# Nanobody recognition of a bacterial TetR C-terminal domain protein

The target is a bacterial transcriptional regulator, the TetR C-terminal Firmicutes type domain-containing protein.

Target sequence: MIEQFRNQELAQLHSRMNYDDILKFFAGMIEFMIREKILKKGNPELMAAQLALPVTAWINLCDREPSREEEAMGLIEKHVKQFFEIYKR

Starting nanobody, numbered sequentially along the chain: QVQLVESGGGSVQAGGSLRLSCVASGDTYLALGLGWFRQAPGKEREGVAALDAFYNATYYADSVKGRFTVSLDNAKNTVYLQMNSLKPEDTALYYCAAGLIILRSRFRASAYKYWGQGTQVTVSA

Structure prediction before any mutation:
Amino acid sequence: MIEQFRNQELAQLHSRMNYDDILKFFAGMIEFMIREKILKKGNPELMAAQLALPVTAWINLCDREPSREEEAMGLIEKHVKQFFEIYKR
Amino acid sequence: QVQLVESGGGSVQAGGSLRLSCVASGDTYLALGLGWFRQAPGKEREGVAALDAFYNATYYADSVKGRFTVSLDNAKNTVYLQMNSLKPEDTALYYCAAGLIILRSRFRASAYKYWGQGTQVTVSA
Repeated sequence: MIEQFRNQELAQLHSRMNYDDILKFFAGMIEFMIREKILKKGNPELMAAQLALPVTAWINLCDREPSREEEAMGLIEKHVKQFFEIYKR
Repeated sequence: QVQLVESGGGSVQAGGSLRLSCVASGDTYLALGLGWFRQAPGKEREGVAALDAFYNATYYADSVKGRFTVSLDNAKNTVYLQMNSLKPEDTALYYCAAGLIILRSRFRASAYKYWGQGTQVTVSA
């Protein structure tokens, strides 16, 4: 949950990959942006998955192989930029 | 391009409180890592608090833990720093900073691509 402030460090250790919370957050953001005509029309839940799930995969790569953090961060940046270039109205 | 504008600085006596605001504009989807830094005269800039909006996690420097709280209002693209129980050593120019994702480098200035101009906080004894 975005507002889980008391257990944040435990959530980081055990729940980095809470897909439902991450996807709900991004789907809400995307739905708002579609309504405001910032993004093209589409399925906000599928667009959220397309945006967020690769990011989680690259973050997991960093956790398993810390020496690859710079590589993963570069891929995340390129991915996020490309996502919004594709979907911007 | 992300632009950051801080506000809320000022003068307060020790033990007092201030709330800093940082309004983000532009391509705010590039700003999922948010941080507050401070620099006192003659000292190096140091990270104070950070928020990872991707994982909804907050982090604090030991010197402010329990006194400062960072939070995000997504609807207003505004990050806040609530500063309580202020001490003279908290006197500094406070900067809002943003990067895409901050992970392990959350208190390193090099992890943040975008910076505000700063807002002065002065705490008198």

All structures and binding changes here are computed predictions, not laboratory measurements.

## CDR3 and CDR2 against the target's helices

The first mutant, L100M in CDR3, is predicted to be a neutral change. Leucine lies against the target's I76 and E77, while methionine touches E77 and V80, apparently trading one greasy contact for another. The starting design remains the current lead.

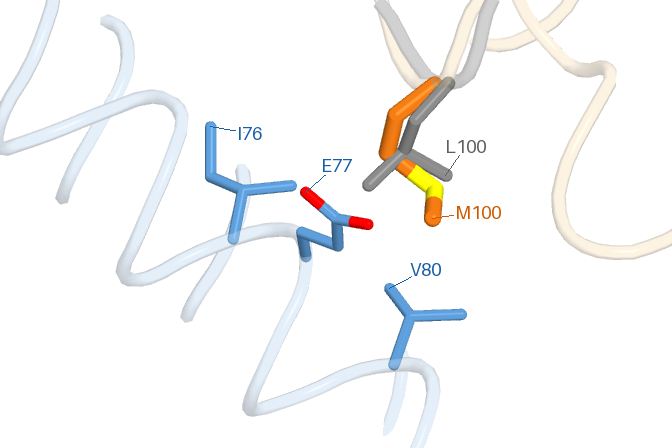
Close-up of L100M with the target's I76, E77 and V80, showing the old side chain in gray, the new one in orange and target residues in blue. Here and below, any dashes link polar atoms that lie close in one sampled model; only those that persist from model to model count as bonds in the text.

Predicted affinity following L32F, F54Y and Y55L is about unchanged, and the lead stays. The original F54, in CDR2, fills a pocket formed by the target's I22, F26, A52, V55, T56 and I59. As the nanobody shifts, tyrosine loses I22 but hydrogen-bonds to T56 and the A52 backbone. The binder's L55 leaves the target's R16, I22 and I59 for H14, and F32 in CDR1 adds the target's F25 to F26. Gains and losses may cancel.

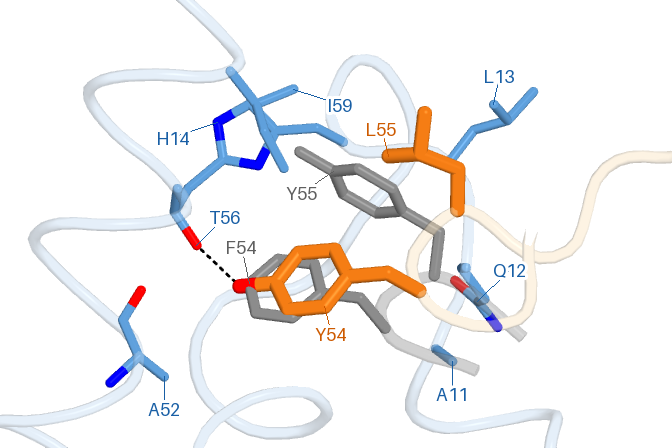
Close-up of F54Y and Y55L with target residues including H14, A52, T56 and I59.

Next come F54L, T58S and I101R, giving a far looser predicted binder than the lead, with no reliable placement on the target. Leucine removes the ring from the pocket, and arginine brings a charge to where isoleucine met the target's M73. Either could be costly, whereas the binder's T58 had no lasting contact to lose.

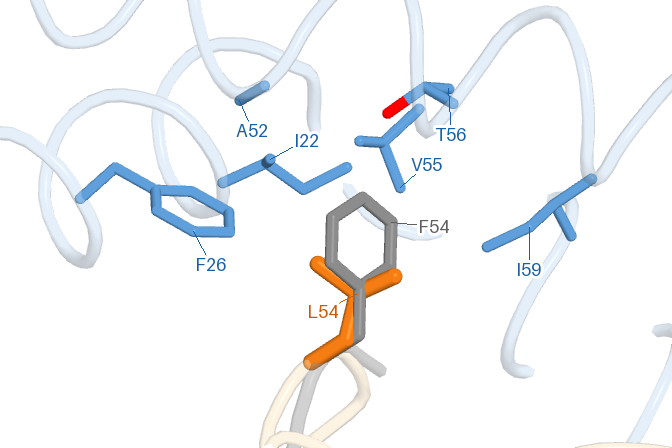
Close-up of F54L with the target's I22, F26, A52, V55, T56 and I59.

## CDR3 around the target's I59 and M73

Against the current lead, L103I is computed to be better and is carried forward. Isoleucine keeps leucine's contact with the target's I59 but gives up M73. Nearby, the binder's R104 gains the target's C62, and R108 forms a salt bridge with the target's E69. The benefit may come from how the loop settles around the new side chain.

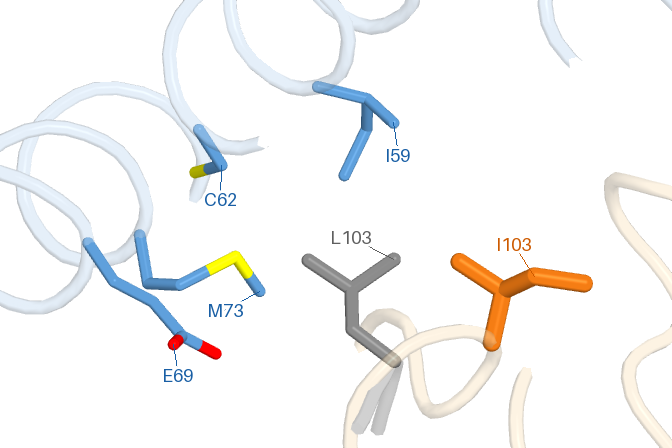
Close-up of L103I with the target's I59, C62, E69 and M73.

I101T is predicted to weaken binding and is dropped. Isoleucine only grazes the target's V55, I59, M73 and I76, while threonine rests against M73. The contacts do little to explain the loss, though a hydroxyl may be poorly accommodated in such nonpolar surroundings.

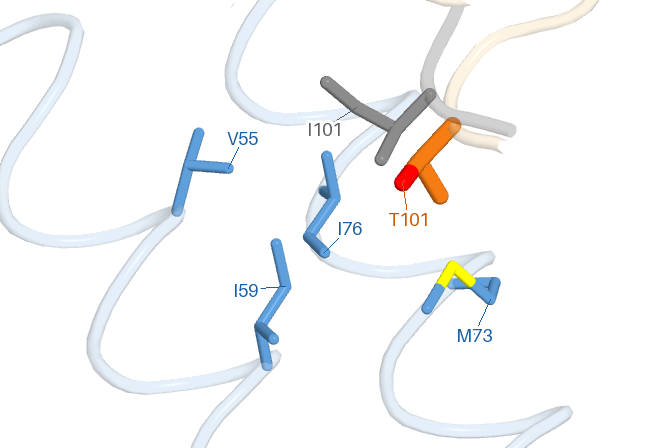
Close-up of I101T with the target's V55, I59, M73 and I76.

Modelled affinity after A111G turns out higher, and this mutant becomes the lead. Neither residue holds a contact with the target, so the interface offers no direct explanation. Glycine might let CDR3 adopt a more comfortable backbone shape.

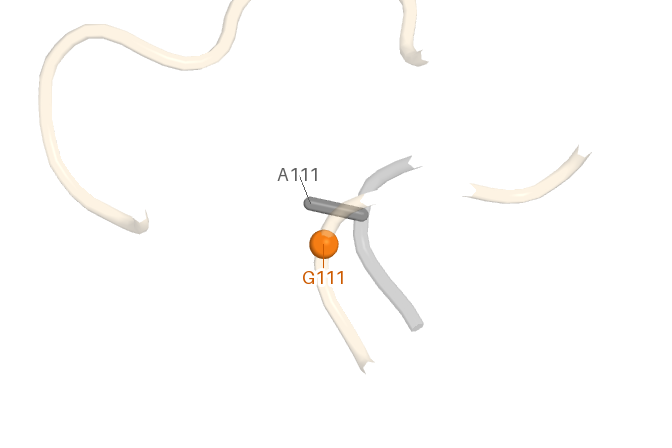
Close-up of A111G, with no target residue near enough to be drawn.

The mutant combining I103Y, R108M and K113N is expected to bind far more loosely than the lead and is set aside. Tyrosine spreads over the target's I59, C62, E69 and M73 and hydrogen-bonds to D63, but the nanobody moves. The other substitutions remove the salt bridges from R108 to the target's E69 and from K113 to its E77. A bulky ring and lost charge pairing are both plausible causes.

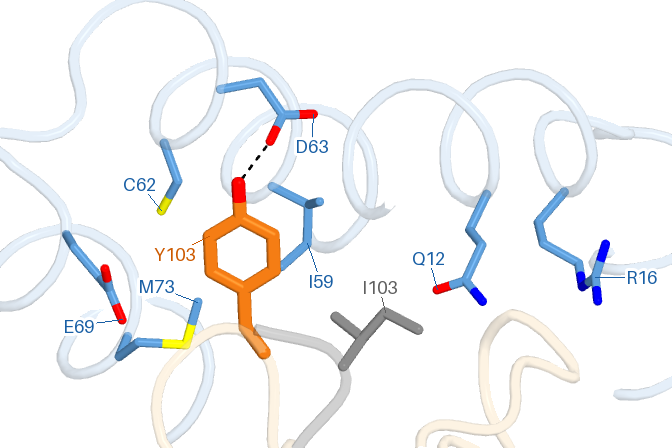
Close-up of I103Y with target residues including I59, C62, D63, E69 and M73.

Y55R, L100V and I103L together are predicted to improve on the lead, and all are kept. The binder's R55 trades the target's R16 and I22 for M17, retaining I59. Its V100 adds the target's V80 to I76 and E77, and the restored L103 nestles among the target's I59, C62, E69, A72 and M73. Broader nonpolar packing may explain the gain, but no single substitution can be credited.

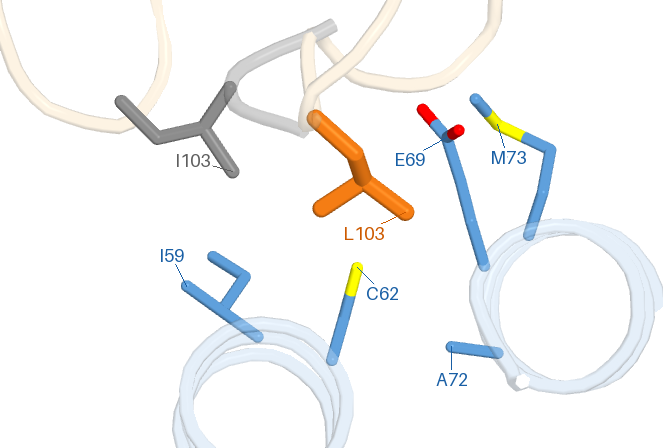
Close-up of I103L, the old binder overlaid on the new pose, with the target's I59, C62, E69, A72 and M73.

R104K is modelled as a neutral change, so arginine stays. Lysine gives up the target's C62 and P66, forms a salt bridge with D63 and preserves the backbone hydrogen bond to E69. Either positive side chain seems to suit this acidic patch.

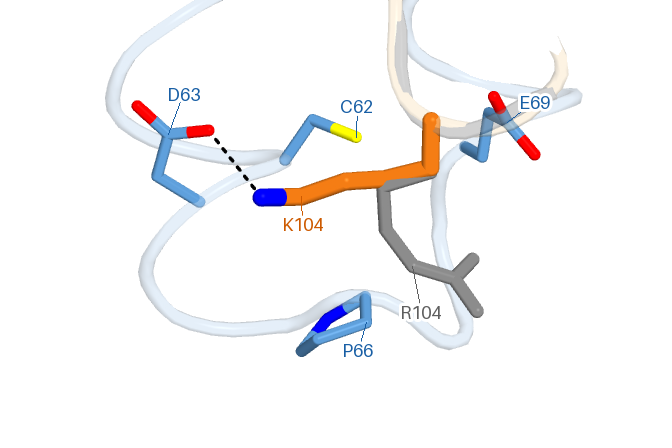
Close-up of R104K with the target's C62, D63, P66 and E69.

## The CDR2 pocket and its neighbours

Predicted affinity following R55F, V100R and R104E is far lower, and no dependable complex emerges. Glutamate would face the target's acidic D63 and E69, arginine replaces a compact contact with its I76 and V80, and phenylalanine changes the residue beside its M17. Charge repulsion is a reasonable suspect but is not isolated. The lead stands.

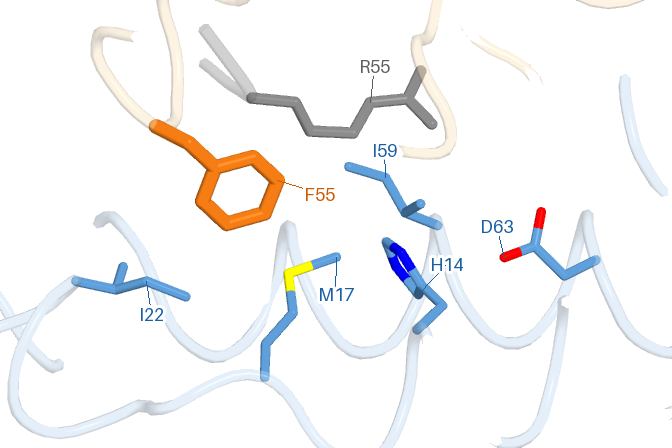
Close-up of R55F with the target's H14, M17, I22, I59 and D63.

With F54M alone, the result is a looser predicted binder than the lead, and phenylalanine is retained. Methionine still reaches the target's I22, F26 and V55 but loses A52, T56 and I59. A slender, flexible chain probably fills this pocket less completely than a flat ring.

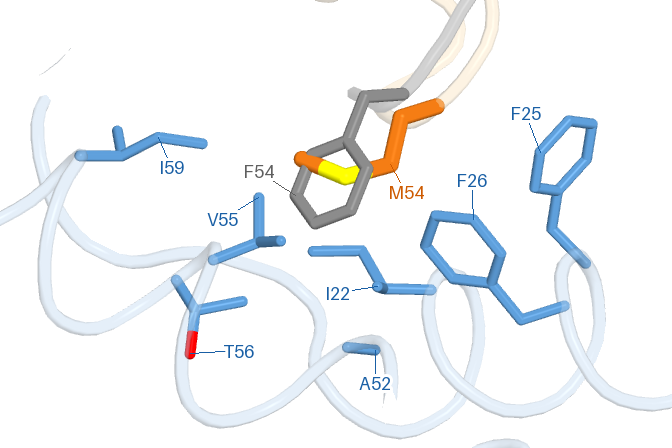
Close-up of F54M with the target's I22, F25, F26, A52, V55, T56 and I59.

Compared with the lead, L30I, F54Y and V100P are computed to be far worse and are discarded. In a displaced complex, I30 in CDR1 exchanges the target's K81 for F84, and Y54 hydrogen-bonds to the target's T56 but loses A52. The binder's P100 leaves the target's I76 and V80 for M73. Proline may also constrain CDR3, although the effects cannot be separated.

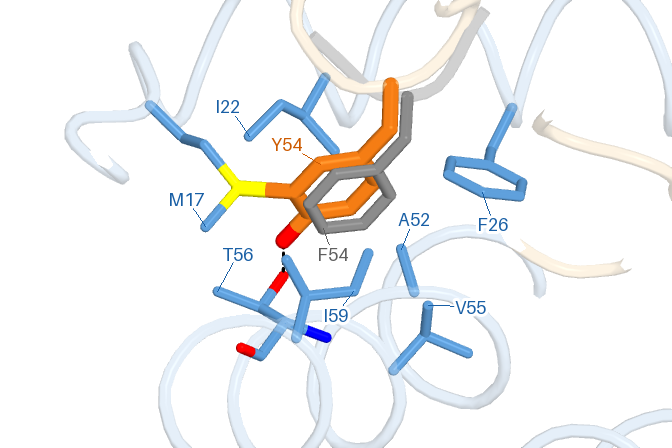
Close-up of F54Y, the old binder overlaid on the new pose, with target residues including M17, I22, F26 and T56.

## The nonpolar side chains of CDR3

L103G is predicted to be a far worse binder and is not kept. Leucine's contacts with the target's I59, C62, A72 and M73 vanish, leaving only a brush with E69. The nanobody repositions and its I102 moves onto the target's I59 and C62, apparently without making up for the missing side chain.

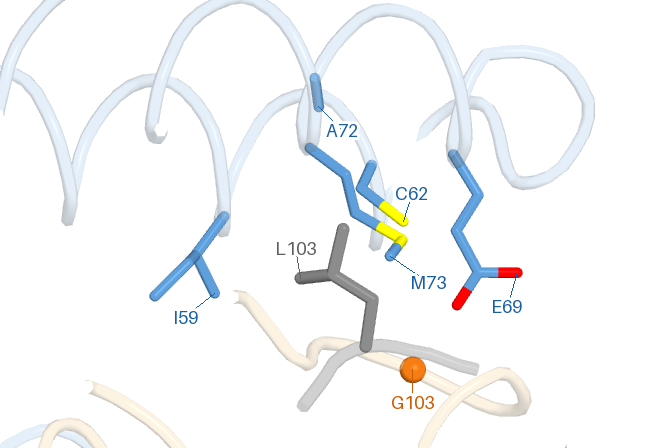
Close-up of L103G with the target's I59, C62, E69, A72 and M73.

Computed affinity after L103V is also far lower, leaving the lead in place. Valine holds the target's C62, E69 and M73 but misses I59 and A72. Since isoleucine is branched like valine and did well here, insufficient reach is a likelier explanation than branching.

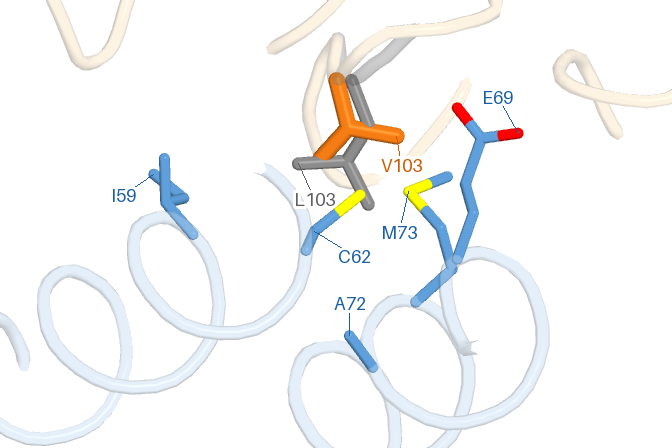
Close-up of L103V with the target's I59, C62, E69, A72 and M73.

The combination of V100L, I101V and S110K gives a far looser predicted binder and is dropped. The binder's L100 keeps valine's partners, its shorter V101 loses the target's I59, and K110 gains a salt bridge with the target's E70. Elsewhere, the binder's L30 parts from the target's V80 and K81, and K113 loses its bridge to the target's E77. The new charge pairing evidently does not rescue this mutant.

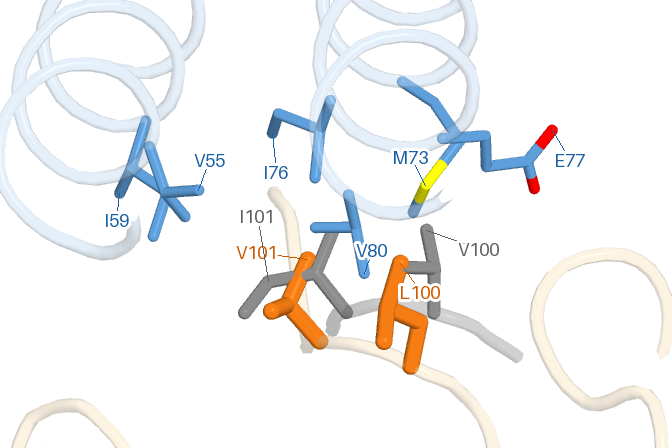
Close-up of V100L and I101V with the target's V55, I59, M73, I76, E77 and V80.

## CDR1, CDR2 and the charged rim

Against the lead, Y29R, L32F and F54Y are modelled as far worse, with no trustworthy binding arrangement, and none is adopted. Arginine replaces a CDR1 ring that lay against the target's F84. L32F and F54Y appeared earlier in a neutral mutant, which casts suspicion on Y29R, though the surrounding sequence now differs.

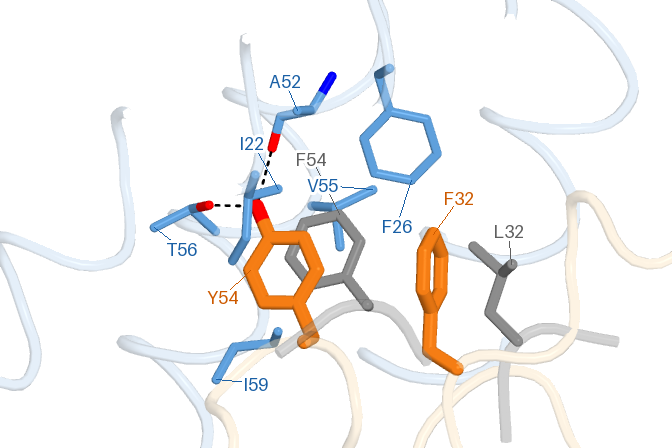
Close-up of F54Y and L32F with the target's I22, F26, A52, V55, T56 and I59.

A53R, L103I and K113N are predicted to make a better binder, which becomes the lead. The binder's R53 only skims the target's F25, and I103 holds the target's I59, C62 and M73 while releasing E69 and A72. Asparagine at 113 forfeits the salt bridge to the target's E77 but also removes a positive charge close to its K81. Relief of that repulsion may help, though the contacts give no clear account of the gain.

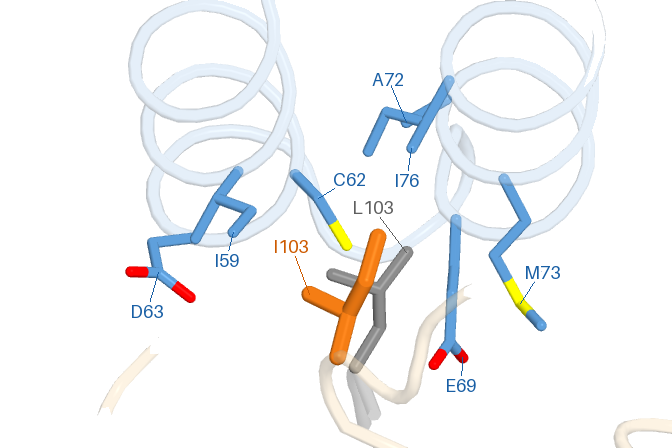
Close-up of L103I with target residues including I59, C62, E69, A72 and M73.

Predicted affinity following F54Y, R55Y and G111Y turns out far lower, so the lead holds. The binder's Y54 hydrogen-bonds to the target's A52 and T56, its Y55 swaps the target's M17 for I22 and I59, and Y111 meets the target's M73. Meanwhile, the binder's R104 loses the target's P66 and its backbone bond to E69. The added bulk may unsettle CDR3.

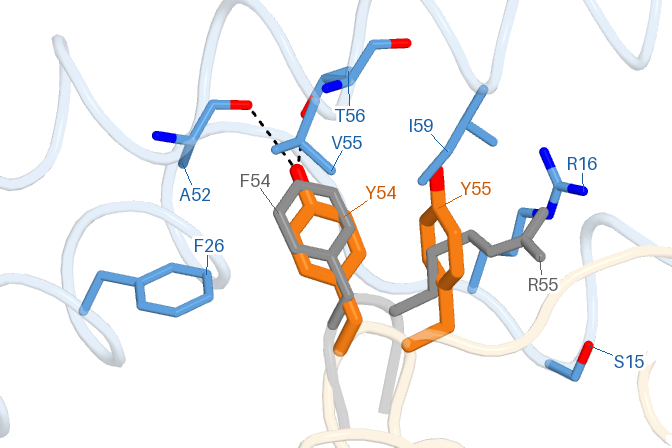
Close-up of F54Y and R55Y with target residues including R16, F26, A52, T56 and I59.

The mutant S105F is expected to bind far more loosely than the lead and is not adopted. Serine hydrogen-bonds to the target's E69 through both backbone and side chain, whereas phenylalanine keeps the backbone bond and merely leans on the glutamate. The binder's I103 also loses the target's I59. A small hydrogen-bond donor seems better suited to this carboxylate than a large nonpolar ring.

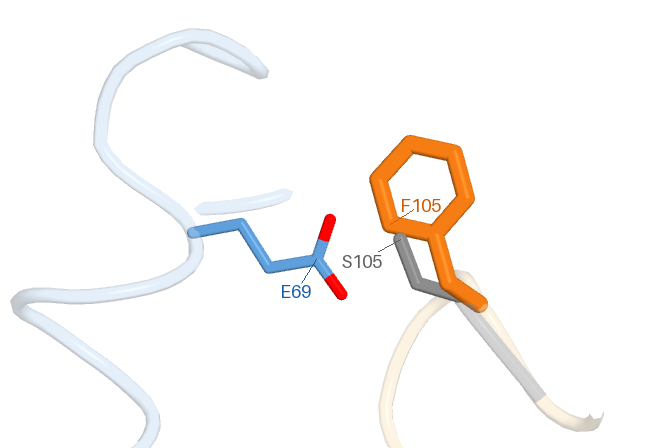
Close-up of S105F with the target's E69.

## What the target wants from a binder

The best design overall carries A53R, Y55R, L100V, L103I, A111G and K113N. It is predicted to bind far better than the starting nanobody, through a confidently modelled interface.

Final sequence: QVQLVESGGGSVQAGGSLRLSCVASGDTYLALGLGWFRQAPGKEREGVAALDRFRNATYYADSVKGRFTVSLDNAKNTVYLQMNSLKPEDTALYYCAAGVIIIRSRFRASGYNYWGQGTQVTVSA

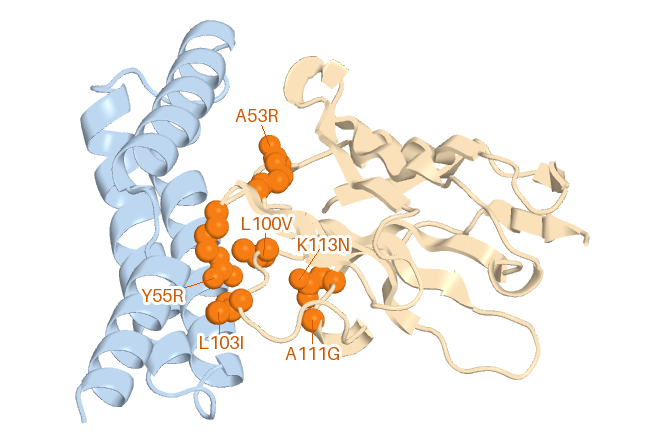
The whole final complex, with the target in pale blue, the binder in pale orange and side chains that differ from the start as orange spheres.

The predictions favor nonpolar anchors at binder positions 54 and 103. Phenylalanine suits 54, in the pocket around the target's I22, F26 and V55. Methionine does worse there, and tyrosine appears in no improved mutant despite its hydrogen bonds. Position 103 calls for leucine or isoleucine, long enough to reach the target's I59. Supporting contacts come from the binder's I101 on the target's M73 and I76, a modest nonpolar residue at 100 near the target's V80, and the CDR1 residues Y29, L30 and L32 on the target's F84, K81 and F26, respectively.

Around the target's acidic E69, the predictions favor arginine or lysine at binder position 104 and serine at 105, with R108 supplying a salt bridge. Glycine at 111 helps for reasons the contacts do not reveal, while R53, R55 and N113 are supported only as parts of combinations.

The clearest things to avoid are shrinking 103, putting threonine at 101 and replacing S105 with a bulky ring. Combined mutants also argue, less directly, against an acid at 104 and arginine at 29, 100 or 101. An extra hydrogen bond or salt bridge is no assurance of tighter predicted binding to this target.